Engineer: The target is a BEACH domain-containing protein, possibly just one domain of it: MQTLTDNRLDFHQKLEFVWDETFLTGKTYFQPPSNIKLEYPCMVYEPSGIENRNADNEPYRRNFRYSVKVISKSPLHPVIDRLLNFKYCTYDRHYVADGLNHDVFTIYN

The starting antibody Fv, numbered sequentially along each chain, is: VH: QVQLVQSGAEVKKPGASVKVSCKASGYTFTDYTIHWVRQAPGQRLEWMGDIYVIADVTGYNQKFKGRVTITRDTSASTAYMELSSLRSEDTAVYYCARGKKGRLDSWGQGTLVTVSS VL: DIVMTQSPLSLPVTPGEPASISCRSRQSLLLSNGINALAWYLQKPGQSPQLLIYKASNRFSGVPDRFSGSGSGTDFTLKISRVEAEDVGVYYCFQLFQLPYTFGGGTKLEIK

Backbone model:
């Protein structure tokens, strides 16, 4: 069974893949402290729960839930498209704060 | 020397599934993506999907509506593409290609899949 | 899906003469960092495709310098300064701007 740390590091790498495949340069932050000056565009993610699920052909499995925000000065449709292709991804909402676009997702890993 | 060697030609009936393999050699398999592209007779190339090997992250062409599954086995340096609920329109040559930053710089020899009624 | 349109569909060329192939996308392929997400591939008869040009204008390693790519946004051109017999095949443009990635319809280059 995958540890919390291994799952988070695996998930971080999957988010880094999104930047690589879109030719865009962005930062990926895990639970950044409020005093950190974010560089944009970026993804900010945090754990939002752990759920037990039956997987196909598996009697029992634990899944880690993350909240992911894409924060950008202009819309990043290629990044959004790649995130929506994650197997267990929900696009929750869009909002603007401090002149920045925020696109919020829930993704299980 | 970079090589991608695909499994052999297949003949399938409508409604069946096919799984094509793509064995990589001559480079570090986990450093690259694998893309799957098909070409029906006389038609253009059609991108089906890809997999970022180390992370096991896939992207799919929604035209196939979940009929395509792309997987890999890192210990065997092999990627797979499975296409289910086959129809005659799925008759095509299926290619794998390794990619990095969108460059599909080495291609397998192709696998002919024939779906006969 | 981003529709990619190539012209001409067929291009007969005398050896030694130049060739020019057009690719037009329905929407801009120019990314926010200034990169055009457009590549060119050649499929010789009976062979798998091979990469020629990426990022609209960057020649892939080993590709002869008679091949050049240009253009930005929605209009792209592949040029061959002096066509040789081994250049025969079908040329495809390919966009990587957004999923699904799509190819153009192809341009068949023939020696006449």
């Amino acid at each position: 069974m995958q540890t919390l740390t291994d799952n988070r590091l695996d998930f971080h790498q999957k988010l880094e893949f999104v930047w690589d495949e879109t030719f865009l340069t962005g930062k990926t932050y895990f639970q950044p402290p409020s005093n950190i000056k974010l560089e944009y565009p970026c993804m900010v993610y945090e754990p939002s729960g752990i759920e037990n699920r039956n997987a196909d052909n598996e009697p029992y499995r634990r899944n880690f839930r993350y909240s992911v925000k894409v924060i950008s000065k202009s819309p990043l449709h290629p990044v959004i498209d790649r995130l929506l292709n994650f197997k267990y991804c929900t696009y929750d909402r869009h909002y603007v704060a401090d002149g920045l676009n925020h696109d919020v997702f829930t993704i299980y890993n | 020397q970079v090589q991608l060697v695909q499994s052999g030609a297949e003949v399938k009936k409508p409604g069946a599934s096919v799984k094509v393999s793509c064995k990589a050699s001559g480079y570090t398999f986990t450093d690259y993506t694998i893309h799957w592209v098909r070409q029906a007779p006389g038609q253009r190339l059609e991108w089906m999907g890809d997999i970022y090997v180390i992370a096991d992250v896939t992207g799919y062409n929604q035209k196939f509506k979940g009929r395509v599954t792309i997987t890999r086995d890192t210990s065997a340096s092999t990627a797979y593409m499975e296409l289910s609920s086959l129809r005659s329109e799925d008759t095509a040559v299926y290619y794998c290609a390794r990619g990095k930053k969108g460059r599909l710089d080495s291609w397998g020899q192709g696998t002919l899949v024939t779906v006969s009624s | 899906d981003i529709v990619m349109t190539q012209s001409p569909l067929s291009l007969p060329v005398t050896p030694g003469e130049p060739a020019s192939i057009s690719c037009r996308s329905r929407q801009s392929l120019l990314l926010s960092n200034g990169i055009n997400a457009l590549a060119w591939y050649l499929q010789k008869p009976g062979q798998s495709p091979q990469l020629l040009i990426y990022k609209a204008s960057n020649r892939f390693s080993g590709v002869p310098d008679r091949f050049s790519g240009s253009g930005s946004g929605t209009d792209f051109t592949l040029k061959i300064s002096r066509v040789e017999a081994e250049d025969v095949g079908v040329y495809y443009c390919f966009q990587l701007f957004q999923l699904p990635y799509t190819f153009g319809g192809g341009t068949k280059l023939e020696i006449k």

Analyst: Every structure and binding effect here is a model's prediction, and none is measured.

Engineer: True or false: heavy I54L changes predicted binding very little.

Analyst: True. In CDR-H2, isoleucine only grazes target Q13, while leucine rests against Q13 and F17. The added contact brings no clear gain, so the starting design stays.

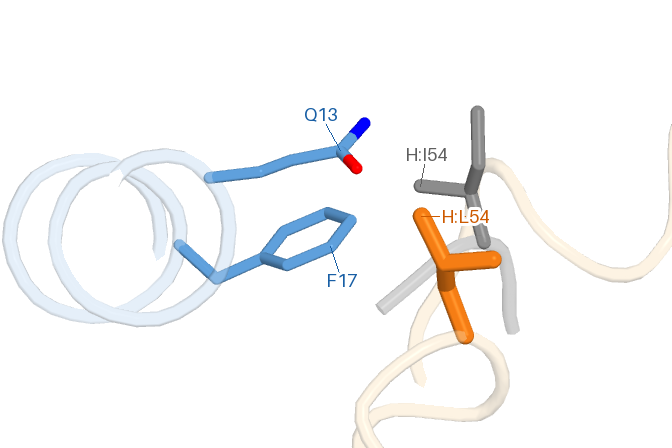
Heavy I54L beside target Q13 and F17, with the old side chain gray, the new one orange and target residues blue. Here and below, any dashes link polar atoms that lie close in one sampled model; a bond that most other predictions lack is treated as absent in the text.

Engineer: Suppose heavy I54L and light L99S were both present. Would this be a poorer binder?

Analyst: Yes, it is predicted to be poorer, and its pose becomes uncertain. Light L99, in CDR-L3, lies against target R82. Since I54L alone is neutral, the likely cost is replacing that hydrophobic support with a small, polar serine.

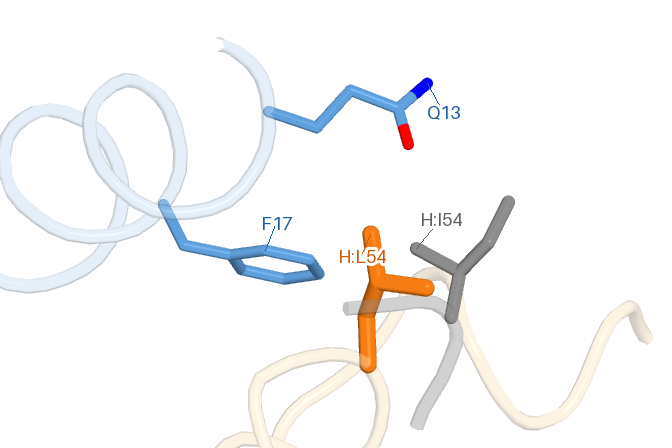
Heavy I54L with target Q13 and F17.

Engineer: Does the antibody bind better with heavy G102N and light Y101V?

Analyst: No, the prediction is far worse, with no reliable pose. Heavy G102, in CDR-H3, skims target E21 and F23, and light Y101, in CDR-L3, hydrogen-bonds to target R82. Asparagine may crowd the loop and valine cannot make that bond, but this mutant doesn't separate the effects.

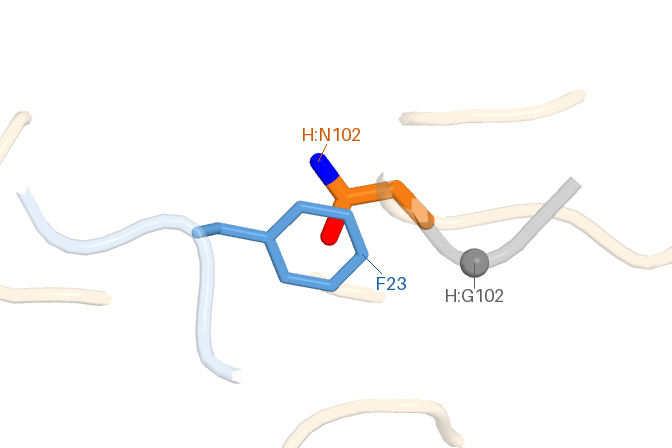
Heavy G102N near target F23, with the mutant laid onto the earlier design's pose.

Engineer: I'm thinking about heavy T33V with light F97L. Worth it?

Analyst: Probably, yes. A gain is predicted, making this the best design so far. In CDR-H1, threonine hardly reaches target F17 and E21, whereas valine packs against both. Trading a hydroxyl for a methyl plausibly suits the phenyl ring of F17. Light 97 only brushes target P78 before and after, though either substitution could contribute.

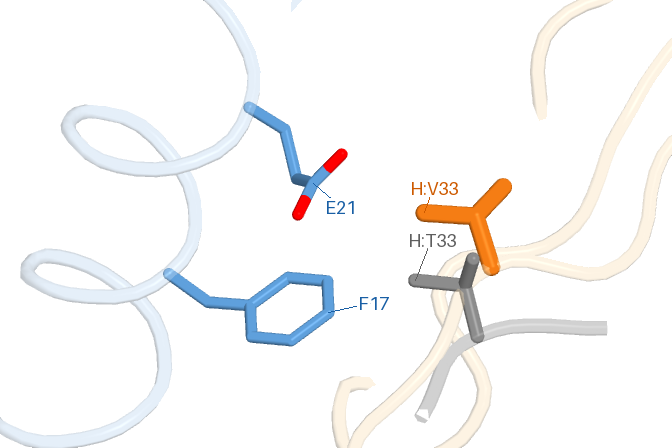
Heavy T33V with target F17 and E21.

Engineer: Assume heavy V33P and light N33V were introduced. Is binding predicted to drop?

Analyst: Yes, steeply, and the model cannot place the antibody with confidence. Heavy V33 sits against target F17 and E21, and proline may distort its backbone. Light N33, in CDR-L1, hydrogen-bonds to the backbone of target F23, which a valine side chain cannot do.

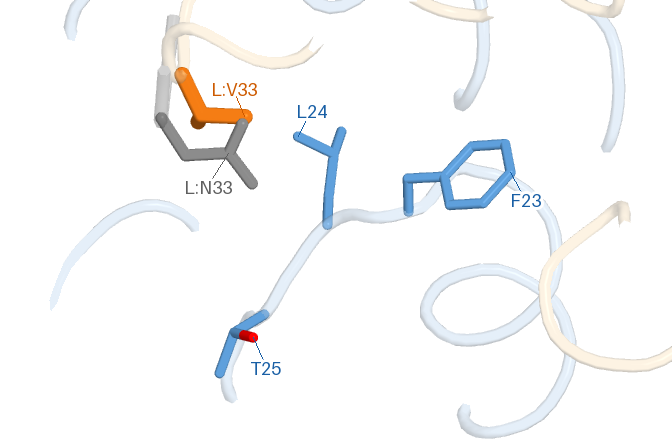
Light N33V with target F23, L24 and T25.

Engineer: Is binding lost with heavy V33P/A55V?

Analyst: Yes, predicted binding declines sharply, again without a dependable pose. Heavy A55, in CDR-H2, nestles against target K14, where valine may be too bulky. Proline is common to this mutant and the previous one, which makes it a suspect, but it is never tested alone.

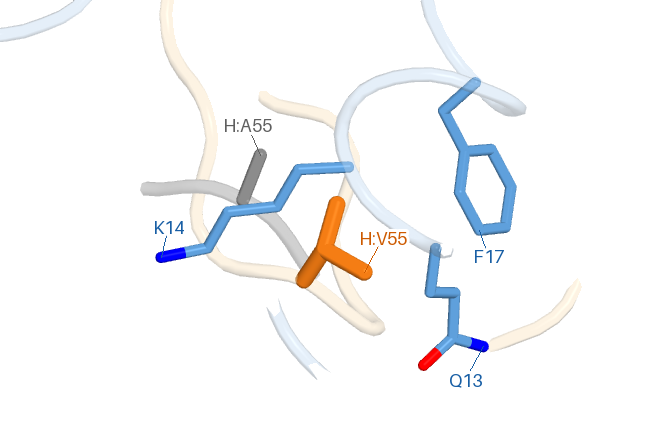
Heavy A55V with target Q13, K14 and F17.

Engineer: True or false: against the best design so far, light L97V/Y101D makes little difference.

Analyst: False; predicted binding deteriorates greatly, and no clear pose emerges. Light L97 has only a glancing contact with target P78, while light Y101 hydrogen-bonds to target R82. Aspartate complements arginine's charge but may be too short to replace tyrosine. The share due to L97V is unknown.

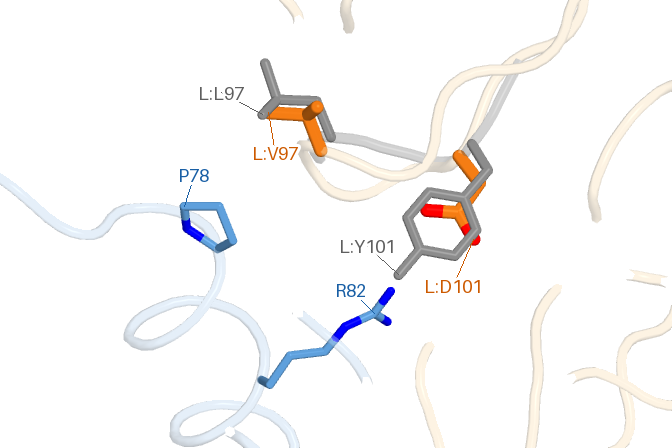
Light L97V/Y101D with target P78 and R82.

Engineer: Suppose light A37P were present. Would binding be poorer?

Analyst: No, it is predicted to be better, and this becomes the best design so far. Both alanine and proline touch target F23 from CDR-L1, and light K55, in CDR-L2, now joins them. Proline's ring may give the aromatic side chain a broader, stiffer surface to lie on.

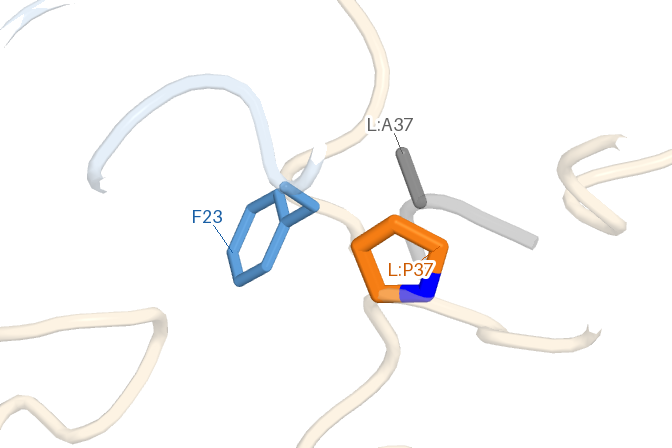
Light A37P with target F23.

Engineer: Does it bind better with heavy Y32W/G102L?

Analyst: No, far worse in the prediction, with the pose left unresolved. Heavy Y32, in CDR-H1, just grazes target F17, as heavy G102 does target E21 and F23. Both substitutions add bulk, and a light contact need not mean there is room to fill.

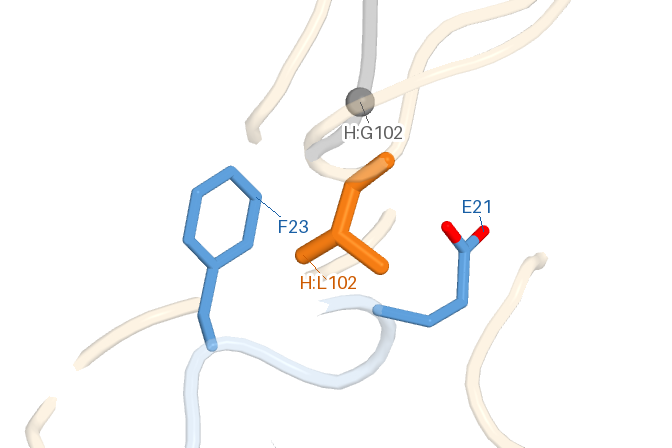
Heavy G102L with target E21 and F23.

Engineer: What about heavy G102S with light Y101R? Worth it?

Analyst: Probably not; binding is predicted to fall a long way. Serine makes firmer contact with target F23 than glycine does, but arginine replaces the hydrogen bond to target R82 with a nearby positive charge. Repulsion is a plausible cause, though serine may also cost something.

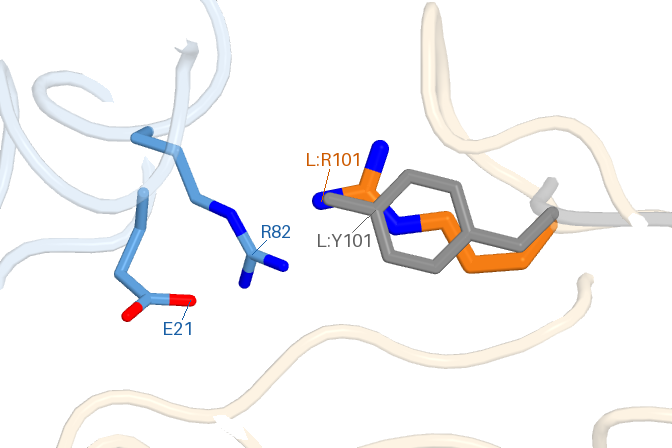
Light Y101R with target E21 and R82.

Engineer: Assume light L31F/L96F were introduced. Is binding expected to drop?

Analyst: Yes, it is predicted to drop. Both leucines pack against target F23. The phenylalanines keep that contact, light F31 also reaches target L24, L76 and P78, and light L97 now meets F23. However, light N33 loses its hydrogen bond to the F23 backbone, and light K55 loses its packing there. Heavy K101 swaps its backbone hydrogen bond from target E21 to D20, and heavy D50 comes near the like-charged E21. The larger rings seem to shift the whole fit.

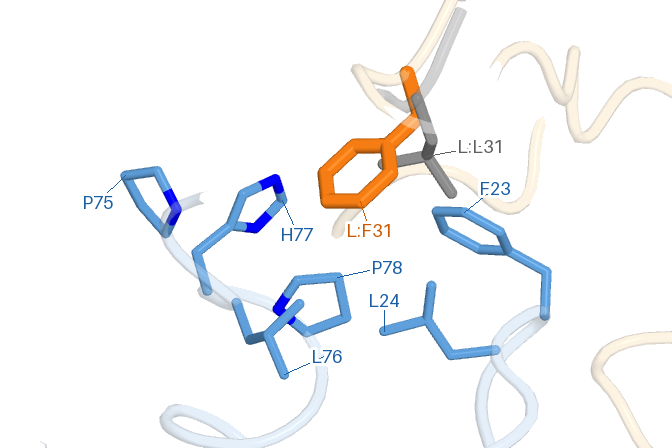
Light L31F with target F23, L24, P75, L76, H77 and P78, the old binder laid onto the new pose.

Engineer: Is binding lost with heavy Y52L?

Analyst: Yes, a large decline is predicted. This CDR-H2 tyrosine lies across target F17, V18, E21 and R82 and hydrogen-bonds to R82. Leucine keeps only the packing on F17 and R82, which suggests that the ring's breadth and its hydroxyl matter.

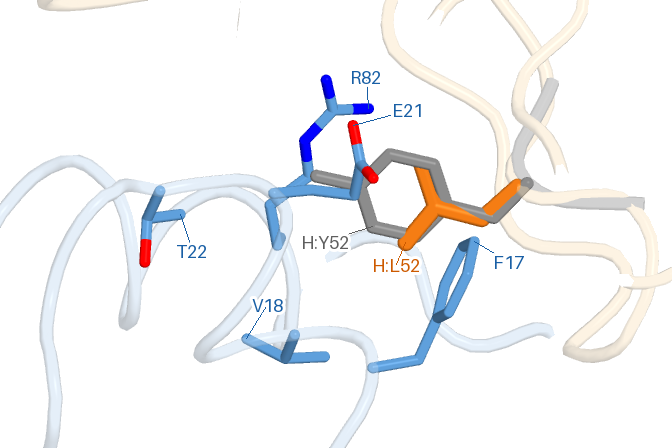
Heavy Y52L with target F17, V18, E21, T22 and R82.

Engineer: True or false: heavy V57A with light S32Y leaves binding about where it is.

Analyst: False; predicted binding improves, and this is now the best design so far. Light S32, in CDR-L1, has no stable target contact, whereas tyrosine packs against target L24 and P41 and hydrogen-bonds to the backbone of T25. In CDR-H2, alanine keeps valine's contact with target F86 but gives up N85. The tyrosine's reach is an appealing explanation, but neither substitution is tested separately.

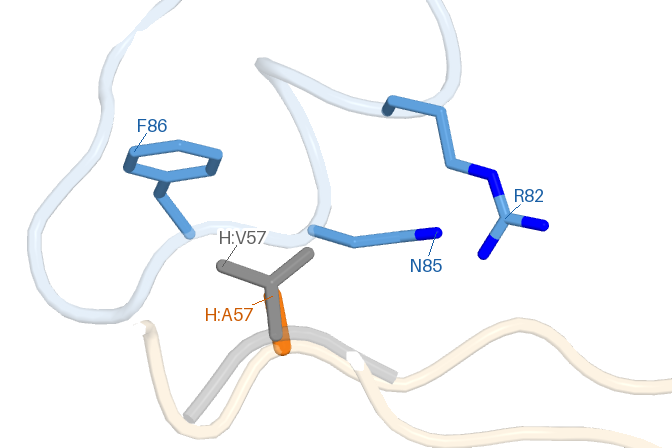
Heavy V57A with target R82, N85 and F86.

Engineer: Suppose heavy A57R and light Y101R were present. Would it become a poorer binder?

Analyst: Yes, much poorer by prediction, with no trustworthy pose. Heavy A57's compact contact with target F86 and light Y101's hydrogen bond to target R82 are both disturbed. Long, positive side chains may be unwelcome on a surface carrying target K14, R82 and K87.

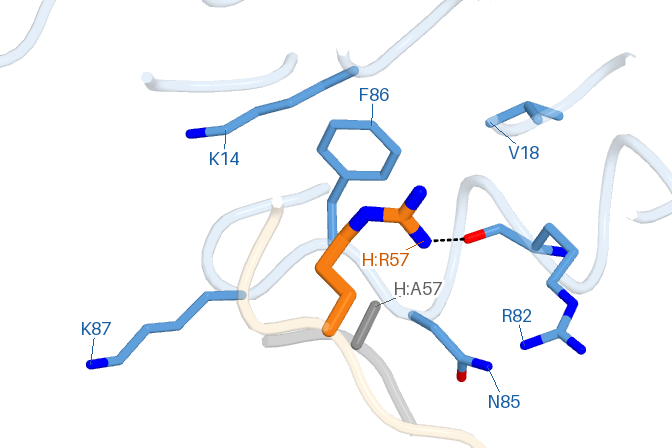
Heavy A57R with target K14, V18, R82, N85, F86 and K87.

Engineer: Does it bind better with light Y101E?

Analyst: No, it is predicted to bind far worse, even though glutamate forms a salt bridge with target R82 in place of tyrosine's hydrogen bond. That contact doesn't explain the drop. Perhaps the ring fills necessary space, or a charge is costly to bury here.

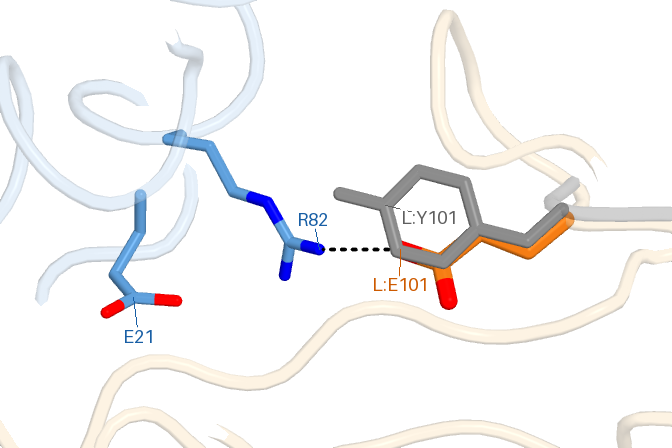
Light Y101E with target E21 and R82.

Engineer: I'm considering heavy G59D/G102E. Worth it?

Analyst: Probably not; the model predicts a large fall and settles on no pose. Heavy G59, in CDR-H2, brushes target R82 and N85, while heavy G102 is close to target E21 and F23. Either glycine may need to stay small, and glutamate could also repel E21.

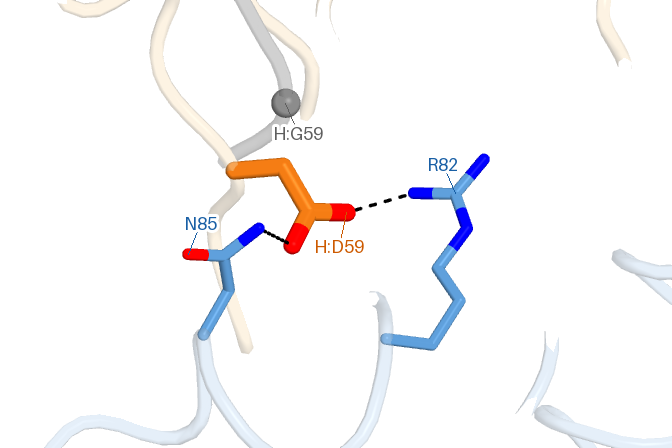
Heavy G59D with target R82 and N85.

Engineer: Assume heavy D31Y/D56N were introduced. Is binding predicted to drop?

Analyst: Yes, a drop is predicted. Heavy D56, in CDR-H2, packs against target K87 and forms a salt bridge with it, while neutral asparagine holds no lasting contact. Heavy 31, in CDR-H1, only skims target F17 with either side chain. The lost charge pair is the likelier cause, though it isn't isolated.

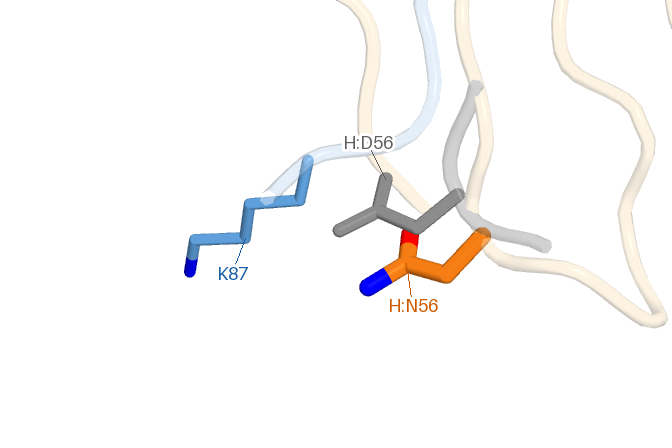
Heavy D56N with target K87.

Engineer: Is binding lost with light Y101V?

Analyst: Yes, predicted binding declines steeply. The hydrogen bond to target R82 disappears, and valine finds no steady contact of its own. This substitution could therefore account for the earlier drop alongside heavy G102N. With glutamate also doing badly, the position seems to need tyrosine's combination of a ring and an uncharged polar tip.

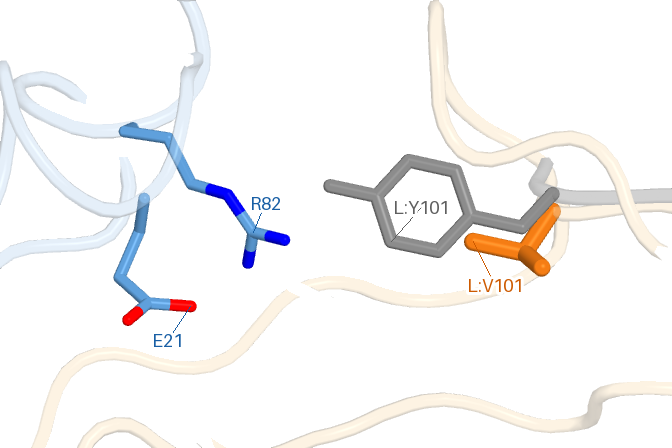
Light Y101V with target E21 and R82.

Engineer: Which design is best overall?

Analyst: The one carrying heavy T33V/V57A and light S32Y/A37P/F97L. It is predicted to bind far better than the start, with a confidently modelled interface. Its sequence is: VH: QVQLVQSGAEVKKPGASVKVSCKASGYTFTDYVIHWVRQAPGQRLEWMGDIYVIADATGYNQKFKGRVTITRDTSASTAYMELSSLRSEDTAVYYCARGKKGRLDSWGQGTLVTVSS VL: DIVMTQSPLSLPVTPGEPASISCRSRQSLLLYNGINPLAWYLQKPGQSPQLLIYKASNRFSGVPDRFSGSGSGTDFTLKISRVEAEDVGVYYCFQLLQLPYTFGGGTKLEIK

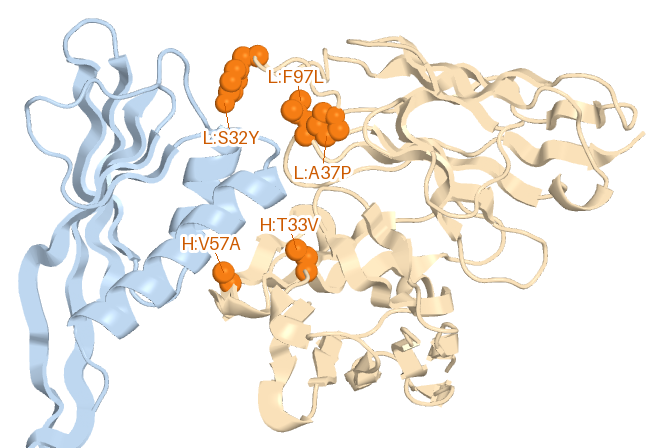
The final complex, with the target pale blue, the binder pale orange and side chains that differ from the start as orange spheres.

Engineer: What does this target want from a binder?

Analyst: The predictions favor a snug, largely nonpolar cradle for target F23, made of light L31, I35, P37, K55 and L96, with light N33 bonding to the F23 backbone. Light Y32 extends that patch to target L24, T25 and P41.

At target R82, they favor tyrosines at heavy 52 and light 101, supported by light L99 and a salt bridge from heavy D50. Along the target's K14 to E21 stretch, they favor heavy V33, I54 and A55 for packing, with leucine tolerated at 54 and heavy K101 meeting D20 and E21. Heavy A57 sits against target F86, and an acidic heavy 56 pairs with target K87.

They argue against replacing either tyrosine at R82, even to gain a salt bridge. On the weaker evidence of paired substitutions, they also disfavor enlarging heavy G102, proline at heavy 33, bulkier rings at light 31 and 96, and positive charge near R82. Extra contacts alone do not ensure better predicted binding.